Sequence changes in a nanobody modelled against ParE

The target is plasmid stabilization system protein ParE from an unclassified Bosea.

Target sequence: MKVHWSSRALAEIDTIFAFVAAADRALAERLTFEIEARAAKMAEYPEMGRPGRVDGTREFVVTGTPYIIPYRVRDGRVEILAALHASREWPDHL

Starting nanobody, numbered sequentially rather than by an antibody scheme: QVQLVESGGGLVQTGGSLRLSCAASGRTSSIFAMGWFRQAPGKEREFVSSIGRKLGFTFYANSVKGRFTISRDNAKNTVYLQMNSLKAEDTAVYYCAAAEPGSSDPYSPSAYNYWGQGTQVTVSS

A model of the two together, with the target as the first chain:
């Protein structure tokens, strides 16, 4: 199935990249590469993520980082909803 | 299942420029990144550059930063490598590569599942 990236998710990934790259560019590069790879994997196996912190979502953790990517399956596609820090307050709805 | 066809290689003098193209065909919905590696005679294949197909983040080997620019045209399933300020050490066969989900290391050849036939780039003084 196809992957849809919300504008929120794209903006948050850019922000995370800039923040992480300031201290460790190699980590920032691996993080963004993994996010795209995992999203493509979710399109093949959409139930592989864990039940999400936000109702109606699933999510995956970016390996070795505090960043989490909530997603859902809707209208025959995987929707990437956000890119959020595990330790911060999340919105009630995505 | 994915076919990659490179073009644009050739002979150029030091300081010159070339633009490589790589067109992907077949089951292209399964790939999330495309890029370039190169192999000089007697050396291991080394990473040059890659780009994510949706997010568009770019990755560069240190030896090419500031001289090479990767770009994409998703409508054509094509990536481009603009190579400027070419040096003798850039002489190599350049291979297009495409990645399916699996690895998180854009710099490793093991992250890439599909490879083109290669196009020769020769930089002469």
């Amino acid at each position: 199935m196809k992957v849809h990236w919300s504008s929120r998710a794209l903006a948050e990934i850019d922000t995370i990249f800039a923040f992480v790259a300031a201290a460790d560019r190699a980590l920032a590069e691996r993080l963004t590469f993994e996010i795209e790879a995992r999203a493509a994997k979710m399109a093949e196996y959409p139930e592989m993520g864990r039940p999400g912190r936000v109702d109606g979502t699933r999510e995956f953790v970016v390996t070795g980082t505090p960043y989490i990517i909530p997603y859902r399956v809707r209208d025959g596609r995987v929707e990437i909803l956000a890119a959020l820090h595990a330790s911060r307050e999340w919105p009630d709805h995505l | 299942q994915v076919q990659l066809v490179e073009s644009g290689g050739g002979l150029v003098q030091t300081g010159g420029s070339l633009r490589l193209s790589c067109a992907a065909s077949g089951r292209t919905s399964s790939i999330f990144a495309m890029g370039w590696f190169r192999q000089a005679p007697g050396k291991e294949r080394e990473f040059v550059s890659s780009i994510g197909r949706k997010l568009g983040f770019t990755f560069y080997a240190n030896s090419v930063k500031g001289r090479f620019t990767i770009s994409r045209d998703n409508a054509k399933n094509t990536v481009y490598l603009q190579m400027n300020s070419l040096k003798a050490e850039d002489t190599a066969v350049y291979y297009c590569a495409a990645a399916e989900p699996g690895s998180s290391d854009p710099y490793s050849p093991s992250a890439y599942n599909y490879w083109g036939q290669g196009t020769q780039v020769t930089v002469s003084s």

All structures are computed, and each statement about binding is a prediction from a modelled interface, not a measurement.

The first design makes Phe59→Leu + Ala99→Val in the starting nanobody, which serves as the parent. Phe59 in CDR2 lies against target Glu29 and Phe33, while Ala99 in CDR3 has no steady contact. Predicted binding is much weaker, and the parent stays. The model cannot place the variant reliably, so neither change can be singled out.

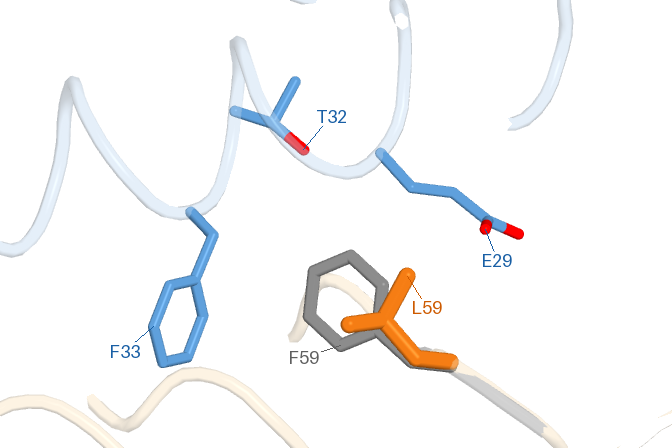
Phe59→Leu overlaid on the parent's pose near target Glu29, Thr32 and Phe33, with the old side chain gray, the new one orange and target residues blue. Each close-up shows one of several predicted models, with close polar atoms joined by dashes; the text follows the consensus of the predictions, so the two can differ.

Lys54→Leu + Phe57→Leu alters two CDR2 residues. Lys54 touches target Trp5 and hydrogen-bonds through its backbone to target Glu36; Phe57 rests on target Ile13, Phe17 and Thr32. The design ranks far worse and is dropped. Its pose is uncertain, but leucine may cover the largely hydrophobic patch at position 57 less well than a ring.

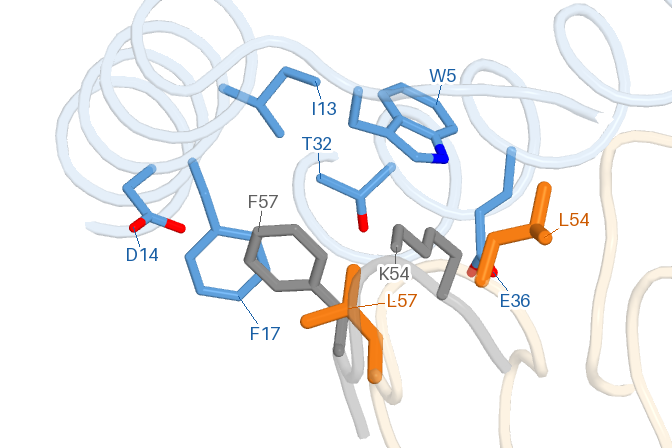
Lys54→Leu + Phe57→Leu with target Trp5, Ile13, Phe17, Thr32 and Glu36.

Leu55→Asn + Phe59→Asn + Tyr107→Lys replaces three contact residues. Leu55 meets target Trp5, Ile13 and Glu36, Phe59 meets target Glu29 and Phe33, and Tyr107 in CDR3 hydrogen-bonds to that Glu29. By the model, this design is much less likely to bind, and it is set aside. No dependable pose emerges; losing so much nonpolar surface at once is a plausible cause.

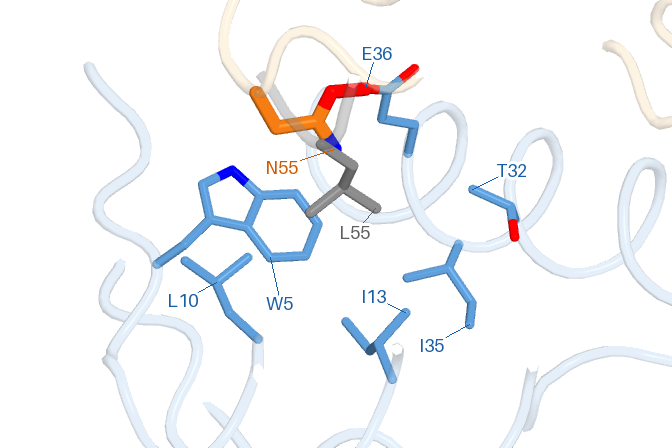
Leu55→Asn beside target Trp5, Leu10, Ile13 and Glu36.

In Pro106→Arg + Tyr107→Arg, the CDR3 residues replaced lie against target Phe33 and Glu29, respectively. The pair is predicted to weaken binding greatly and is not kept. The complex is poorly defined. Although arginine could pair with glutamate, two flexible cations may be poor substitutes for rings, especially near target Arg30.

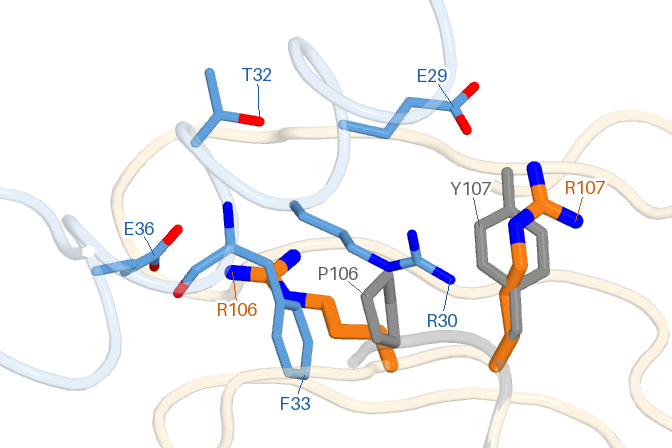
Pro106→Arg + Tyr107→Arg overlaid on the parent's pose near target Glu29, Arg30 and Phe33.

Phe59→Val + Pro106→Glu changes two residues that both touch target Phe33. The design is expected to be a much weaker binder, leaving the parent in place. It has no reliable pose, though a carboxylate at 106 would probably suit the aromatic neighbour less than proline does.

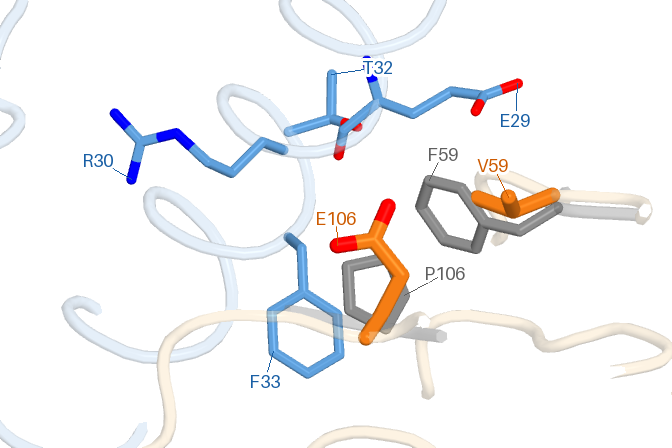
Phe59→Val + Pro106→Glu with target Glu29, Arg30, Thr32 and Phe33.

Arg53→Leu + Phe57→Tyr returns to CDR2, where Arg53 bonds through its backbone to target Glu36 and Phe57 covers target Ile13, Phe17 and Thr32. Predicted binding is much stronger, and this design becomes the parent. Leu53 keeps the backbone bond. Tyr57 keeps the ring contacts and adds hydrogen bonds to target Asp14, including its backbone. The hydroxyl, reaching a polar partner at the edge of a hydrophobic patch, is the likely benefit, although Leu53 may contribute.

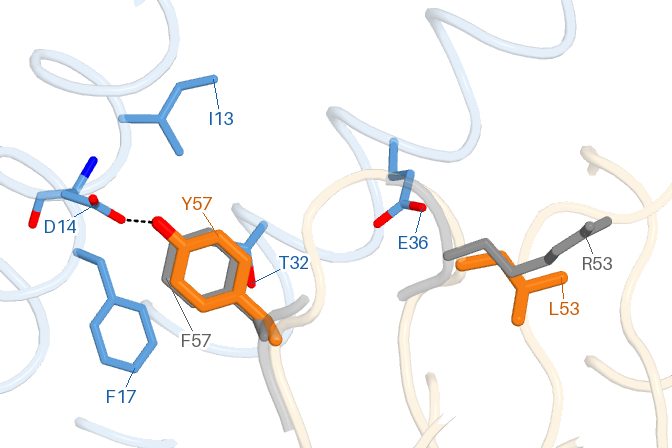
Arg53→Leu + Phe57→Tyr with target Ile13, Asp14, Phe17, Thr32 and Glu36.

Lys54→Leu + Phe59→Gly follows. In this parent, Lys54 contacts target Glu36, and Phe59 still lies against target Glu29 and Phe33. The design ranks better and is carried forward. Leu54 retains the backbone bond to target Glu36 and adds contact with target Trp5 and Ala40, while Gly59 only grazes target Glu29. In CDR3, Pro106 now reaches target Arg30, and Tyr107 touches target Ala26 and bonds to its backbone. Removing the ring may let that loop settle closer. Leucine is evidently tolerated at 54 here, which casts suspicion on Leu57 in the second design.

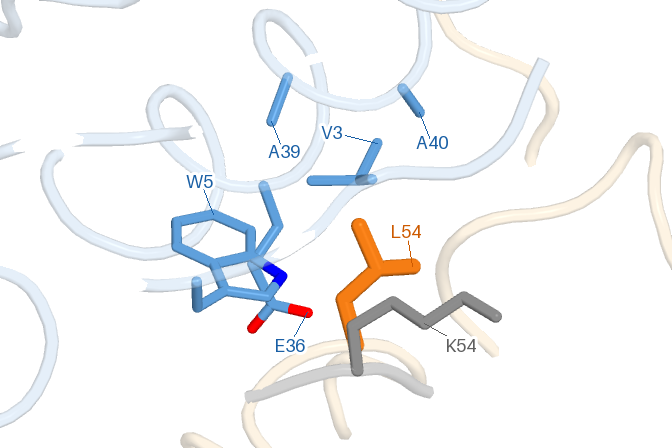
Lys54→Leu beside target Trp5, Glu36, Ala39 and Ala40.

Gly56→Ile + Pro106→Trp enlarges a CDR2 glycine that brushes target Glu36 and the proline that sits against target Arg30 and Phe33. The model rates the design far less likely to bind, and it is discarded. No pose is trustworthy. Either large side chain could crowd the interface or disturb a turn shaped by glycine or proline.

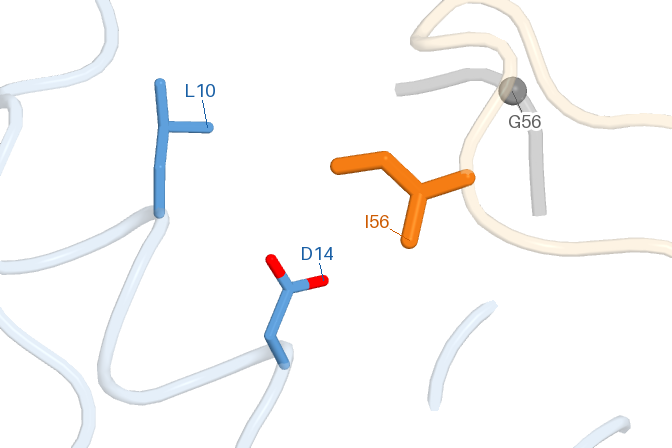
Gly56→Ile overlaid on the parent's pose near target Leu10 and Asp14.

Phe32→Tyr + Ser103→Thr + Pro106→Thr spans CDR1 and CDR3. Phe32 contacts target Phe33, Glu36 and Ala37, Ser103 skims that Phe33, and Pro106 touches target Arg30 and Phe33. The design ranks much worse and is not retained. Tyr32 keeps its partners, but Thr103 has no steady contact and Thr106 loses target Arg30. Ser104 gains a hydrogen bond to target Glu34, whereas the Asp105 salt bridge to target Arg30 disappears, along with the bonds from Leu53 to target Glu36 and from Tyr57 to the target Asp14 backbone. Such scattered losses suggest a shift of the whole interface.

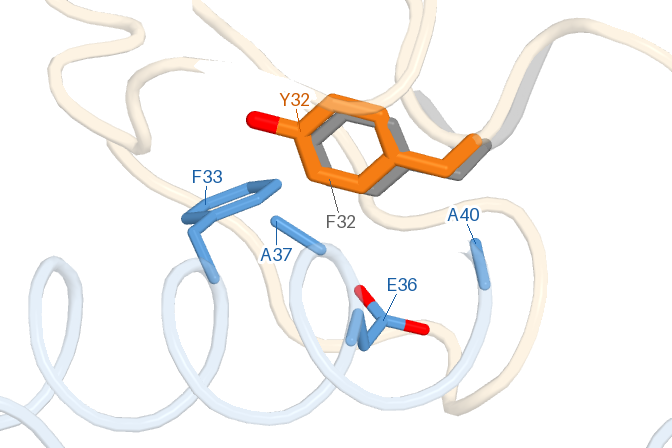
Phe32→Tyr with target Phe33, Glu36, Ala37 and Ala40.

Gly52→Asn + Gly56→Arg + Tyr107→Ala changes two CDR2 glycines that lightly touch target Glu36, and the tyrosine that engages target Ala26, Glu29 and Arg30. Predicted binding is far weaker, so the parent stands. Asn52 bonds to the backbone of target Thr32 and touches target Glu36, but Arg56 and Ala107 find no steady partners. Leu55 loses target Ile13, and the Asp105 salt bridge gives way to simple contact. The missing tyrosine ring and its hydrogen bonds probably account for part of the decline.

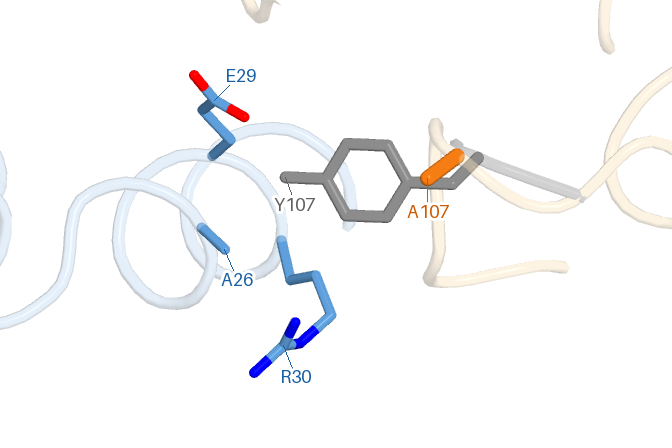
Tyr107→Ala beside target Ala26, Glu29 and Arg30.

Phe32→Tyr + Gly59→Phe adds a hydroxyl to the ring against target Phe33, Glu36 and Ala37, and restores the original residue where glycine grazes target Glu29. A much weaker binder is expected, and the design is dropped. Its placement is uncertain. Since earlier parents accommodate Phe59, Tyr32 is suspect, though the restored ring might also undo the closer fit of CDR3.

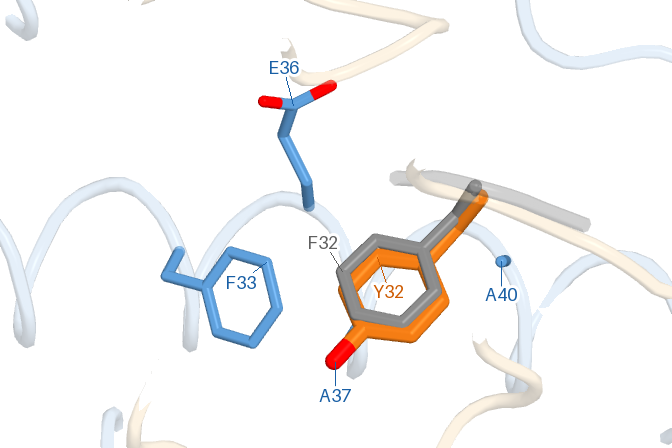
Phe32→Tyr near target Phe33, Glu36 and Ala37.

The next design is Gly52→Leu + Leu54→Glu + Asn113→Asp. Gly52 makes slight contact with target Glu36, Leu54 touches target Trp5, Glu36 and Ala40, and Asn113 in CDR3 has no steady partner. The changes are predicted to strengthen binding, and the design becomes the parent. Leu52 now lies against target Thr32, Phe33 and Glu36, and Pro101 gains target Ala37. Glu54 keeps only its Glu36 contacts, including the backbone bond, Leu55 loses target Ile13, and Asp113 remains off the interface. Filling the space beside the target helix with leucine plausibly outweighs these losses, though no design isolates it.

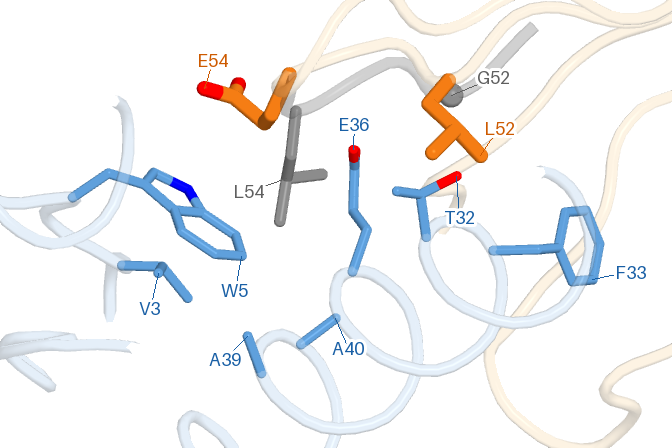
Gly52→Leu + Leu54→Glu with target Trp5, Thr32, Phe33, Glu36 and Ala40.

Tyr57→Phe + Tyr112→Ile removes the hydroxyl that bonds to target Asp14 and a CDR3 ring at the fringe of target Phe33. The design ranks far worse and is set aside. The model finds no settled pose. The result fits a useful role for the Tyr57 hydroxyl, but Tyr112 may also support its own loop.

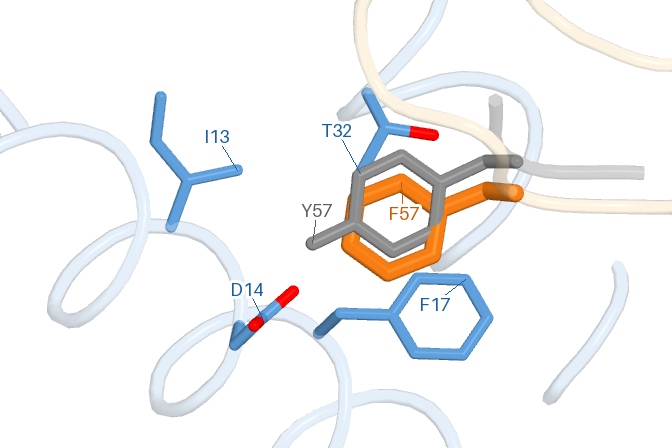
Tyr57→Phe with target Ile13, Asp14, Phe17 and Thr32.

Leu52→Phe + Tyr112→Phe alters the leucine against target Thr32, Phe33 and Glu36 and the tyrosine that brushes that Phe33. Binding is much less likely by the model, and the parent is retained. Without a reliable pose the cause is unclear, but a rigid ring may be too large for the space that leucine fills.

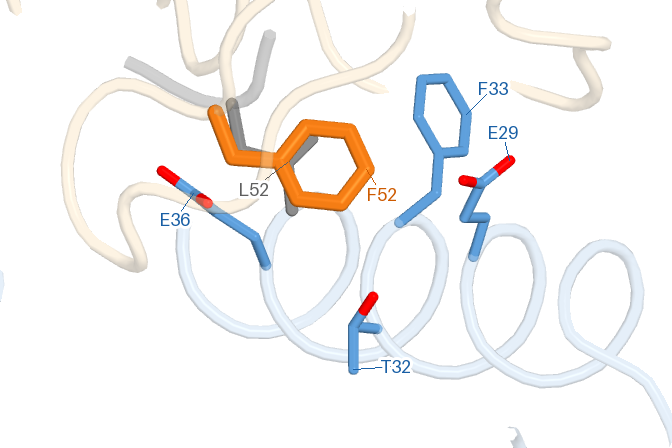
Leu52→Phe beside target Glu29, Thr32, Phe33 and Glu36.

Leu52→Lys + Asp105→Phe replaces the same leucine and the CDR3 aspartate that forms a salt bridge with target Arg30. Predicted binding is much weaker, and neither change is kept. The variant cannot be placed with confidence. Lysine would bring a charge into a closely packed site, and phenylalanine cannot form the salt bridge.

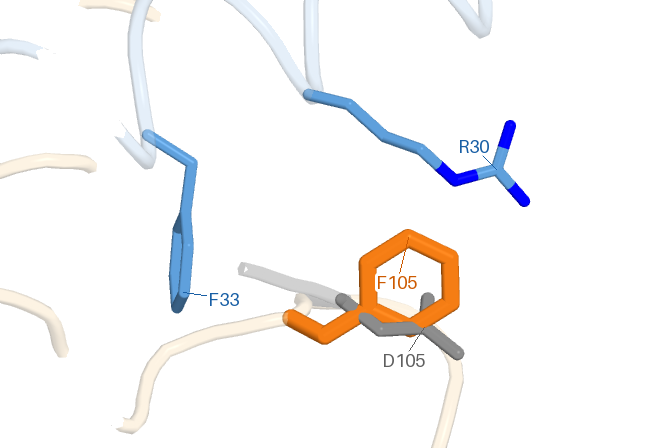
Asp105→Phe overlaid on the parent's pose near target Arg30 and Phe33.

Ser104→Thr + Tyr107→Glu + Tyr112→Leu lies wholly in CDR3. Ser104 skims target Arg30, Phe33 and Glu34, Tyr107 engages target Ala26, Glu29 and Arg30, and Tyr112 brushes target Phe33. The design is expected to be a far weaker binder and is discarded. Glu107 sits close to target Glu29, so repulsion probably replaces a hydrogen bond. Thr104 only grazes target Phe33, and Leu112 has no steady contact. Ser103 gains target Phe33, but Ala33 loses it, while Pro101 and Pro106 lose target Ala37 and Arg30, respectively.

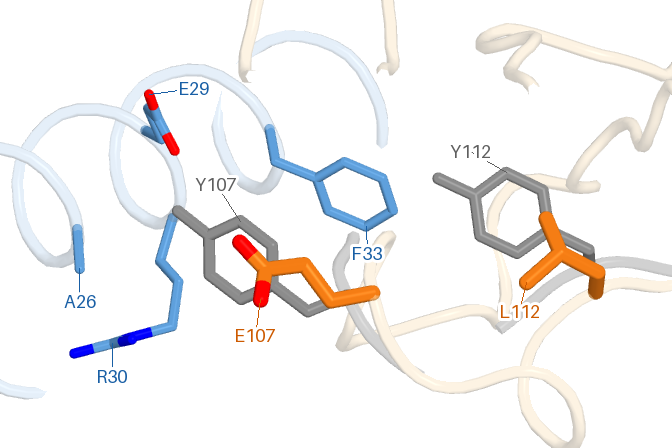
Tyr107→Glu + Tyr112→Leu with target Ala26, Glu29, Arg30 and Phe33.

Phe32→Tyr + Tyr57→Trp + Thr58→Leu changes the ring against target Phe33, Glu36 and Ala37, the tyrosine bonded to target Asp14, and a CDR2 threonine lightly touching target Arg25 and Glu29. The set is predicted to weaken binding greatly, and the parent stays. No firm pose results. Tryptophan is bulkier and lacks the hydroxyl, but Tyr32, found only in much poorer designs, could equally be responsible.

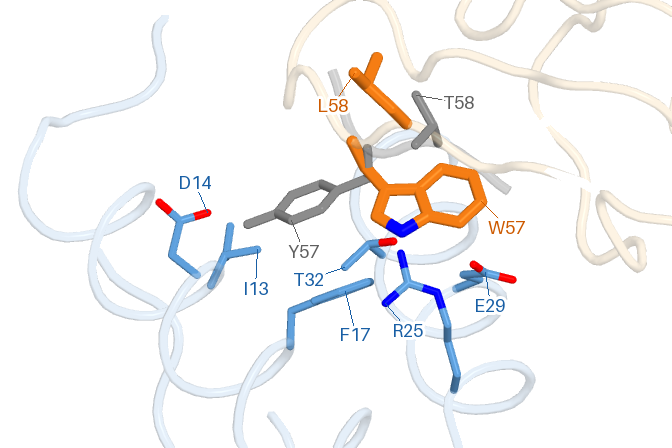
Tyr57→Trp + Thr58→Leu with target Ile13, Asp14, Phe17, Arg25 and Glu29.

The best design is therefore the twelfth, which ranks far better than the start and has a confidently modelled interface. It carries Gly52→Leu + Arg53→Leu + Lys54→Glu + Phe57→Tyr + Phe59→Gly + Asn113→Asp.

Final sequence: QVQLVESGGGLVQTGGSLRLSCAASGRTSSIFAMGWFRQAPGKEREFVSSILLELGYTGYANSVKGRFTISRDNAKNTVYLQMNSLKAEDTAVYYCAAAEPGSSDPYSPSAYDYWGQGTQVTVSS

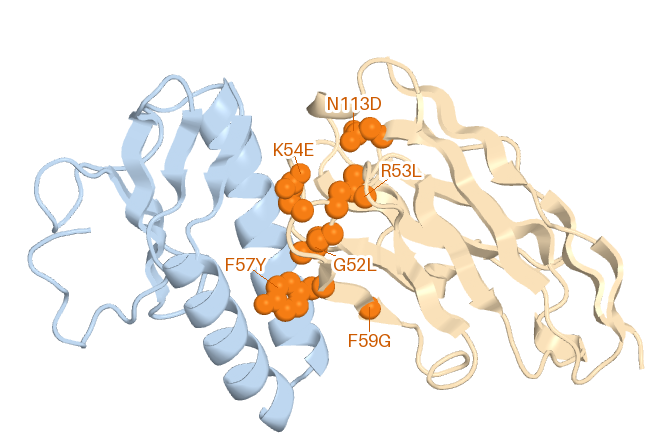
The final complex, with the target pale blue, the nanobody pale orange and side chains that differ from the start as orange spheres.

The predictions favor a binder that surrounds target Phe33 with nonpolar side chains, here Phe32, Ala33, Leu52 and Pro106, while Pro101 covers target Ala37, Ala40 and Lys41. The backbone of binder residues 53 to 55 hydrogen-bonds to target Glu36, with Leu55 against target Trp5; the side chains at 53 and 54 appear more adaptable. Tyrosine suits binder position 57, pairing a ring for target Ile13 and Phe17 with a hydroxyl for Asp14. It also suits 107, against target Ala26, Glu29 and Arg30, with binder Asp105 supplying an acid for that arginine.

The predictions also favor glycine at binder positions 56 and 59. They disfavor designs with an aromatic or charged residue at 52, tyrosine at 32, an acid facing target Glu29, or replacements for Pro106, Tyr107 or Tyr112. Every design combines changes, so these preferences remain inferences.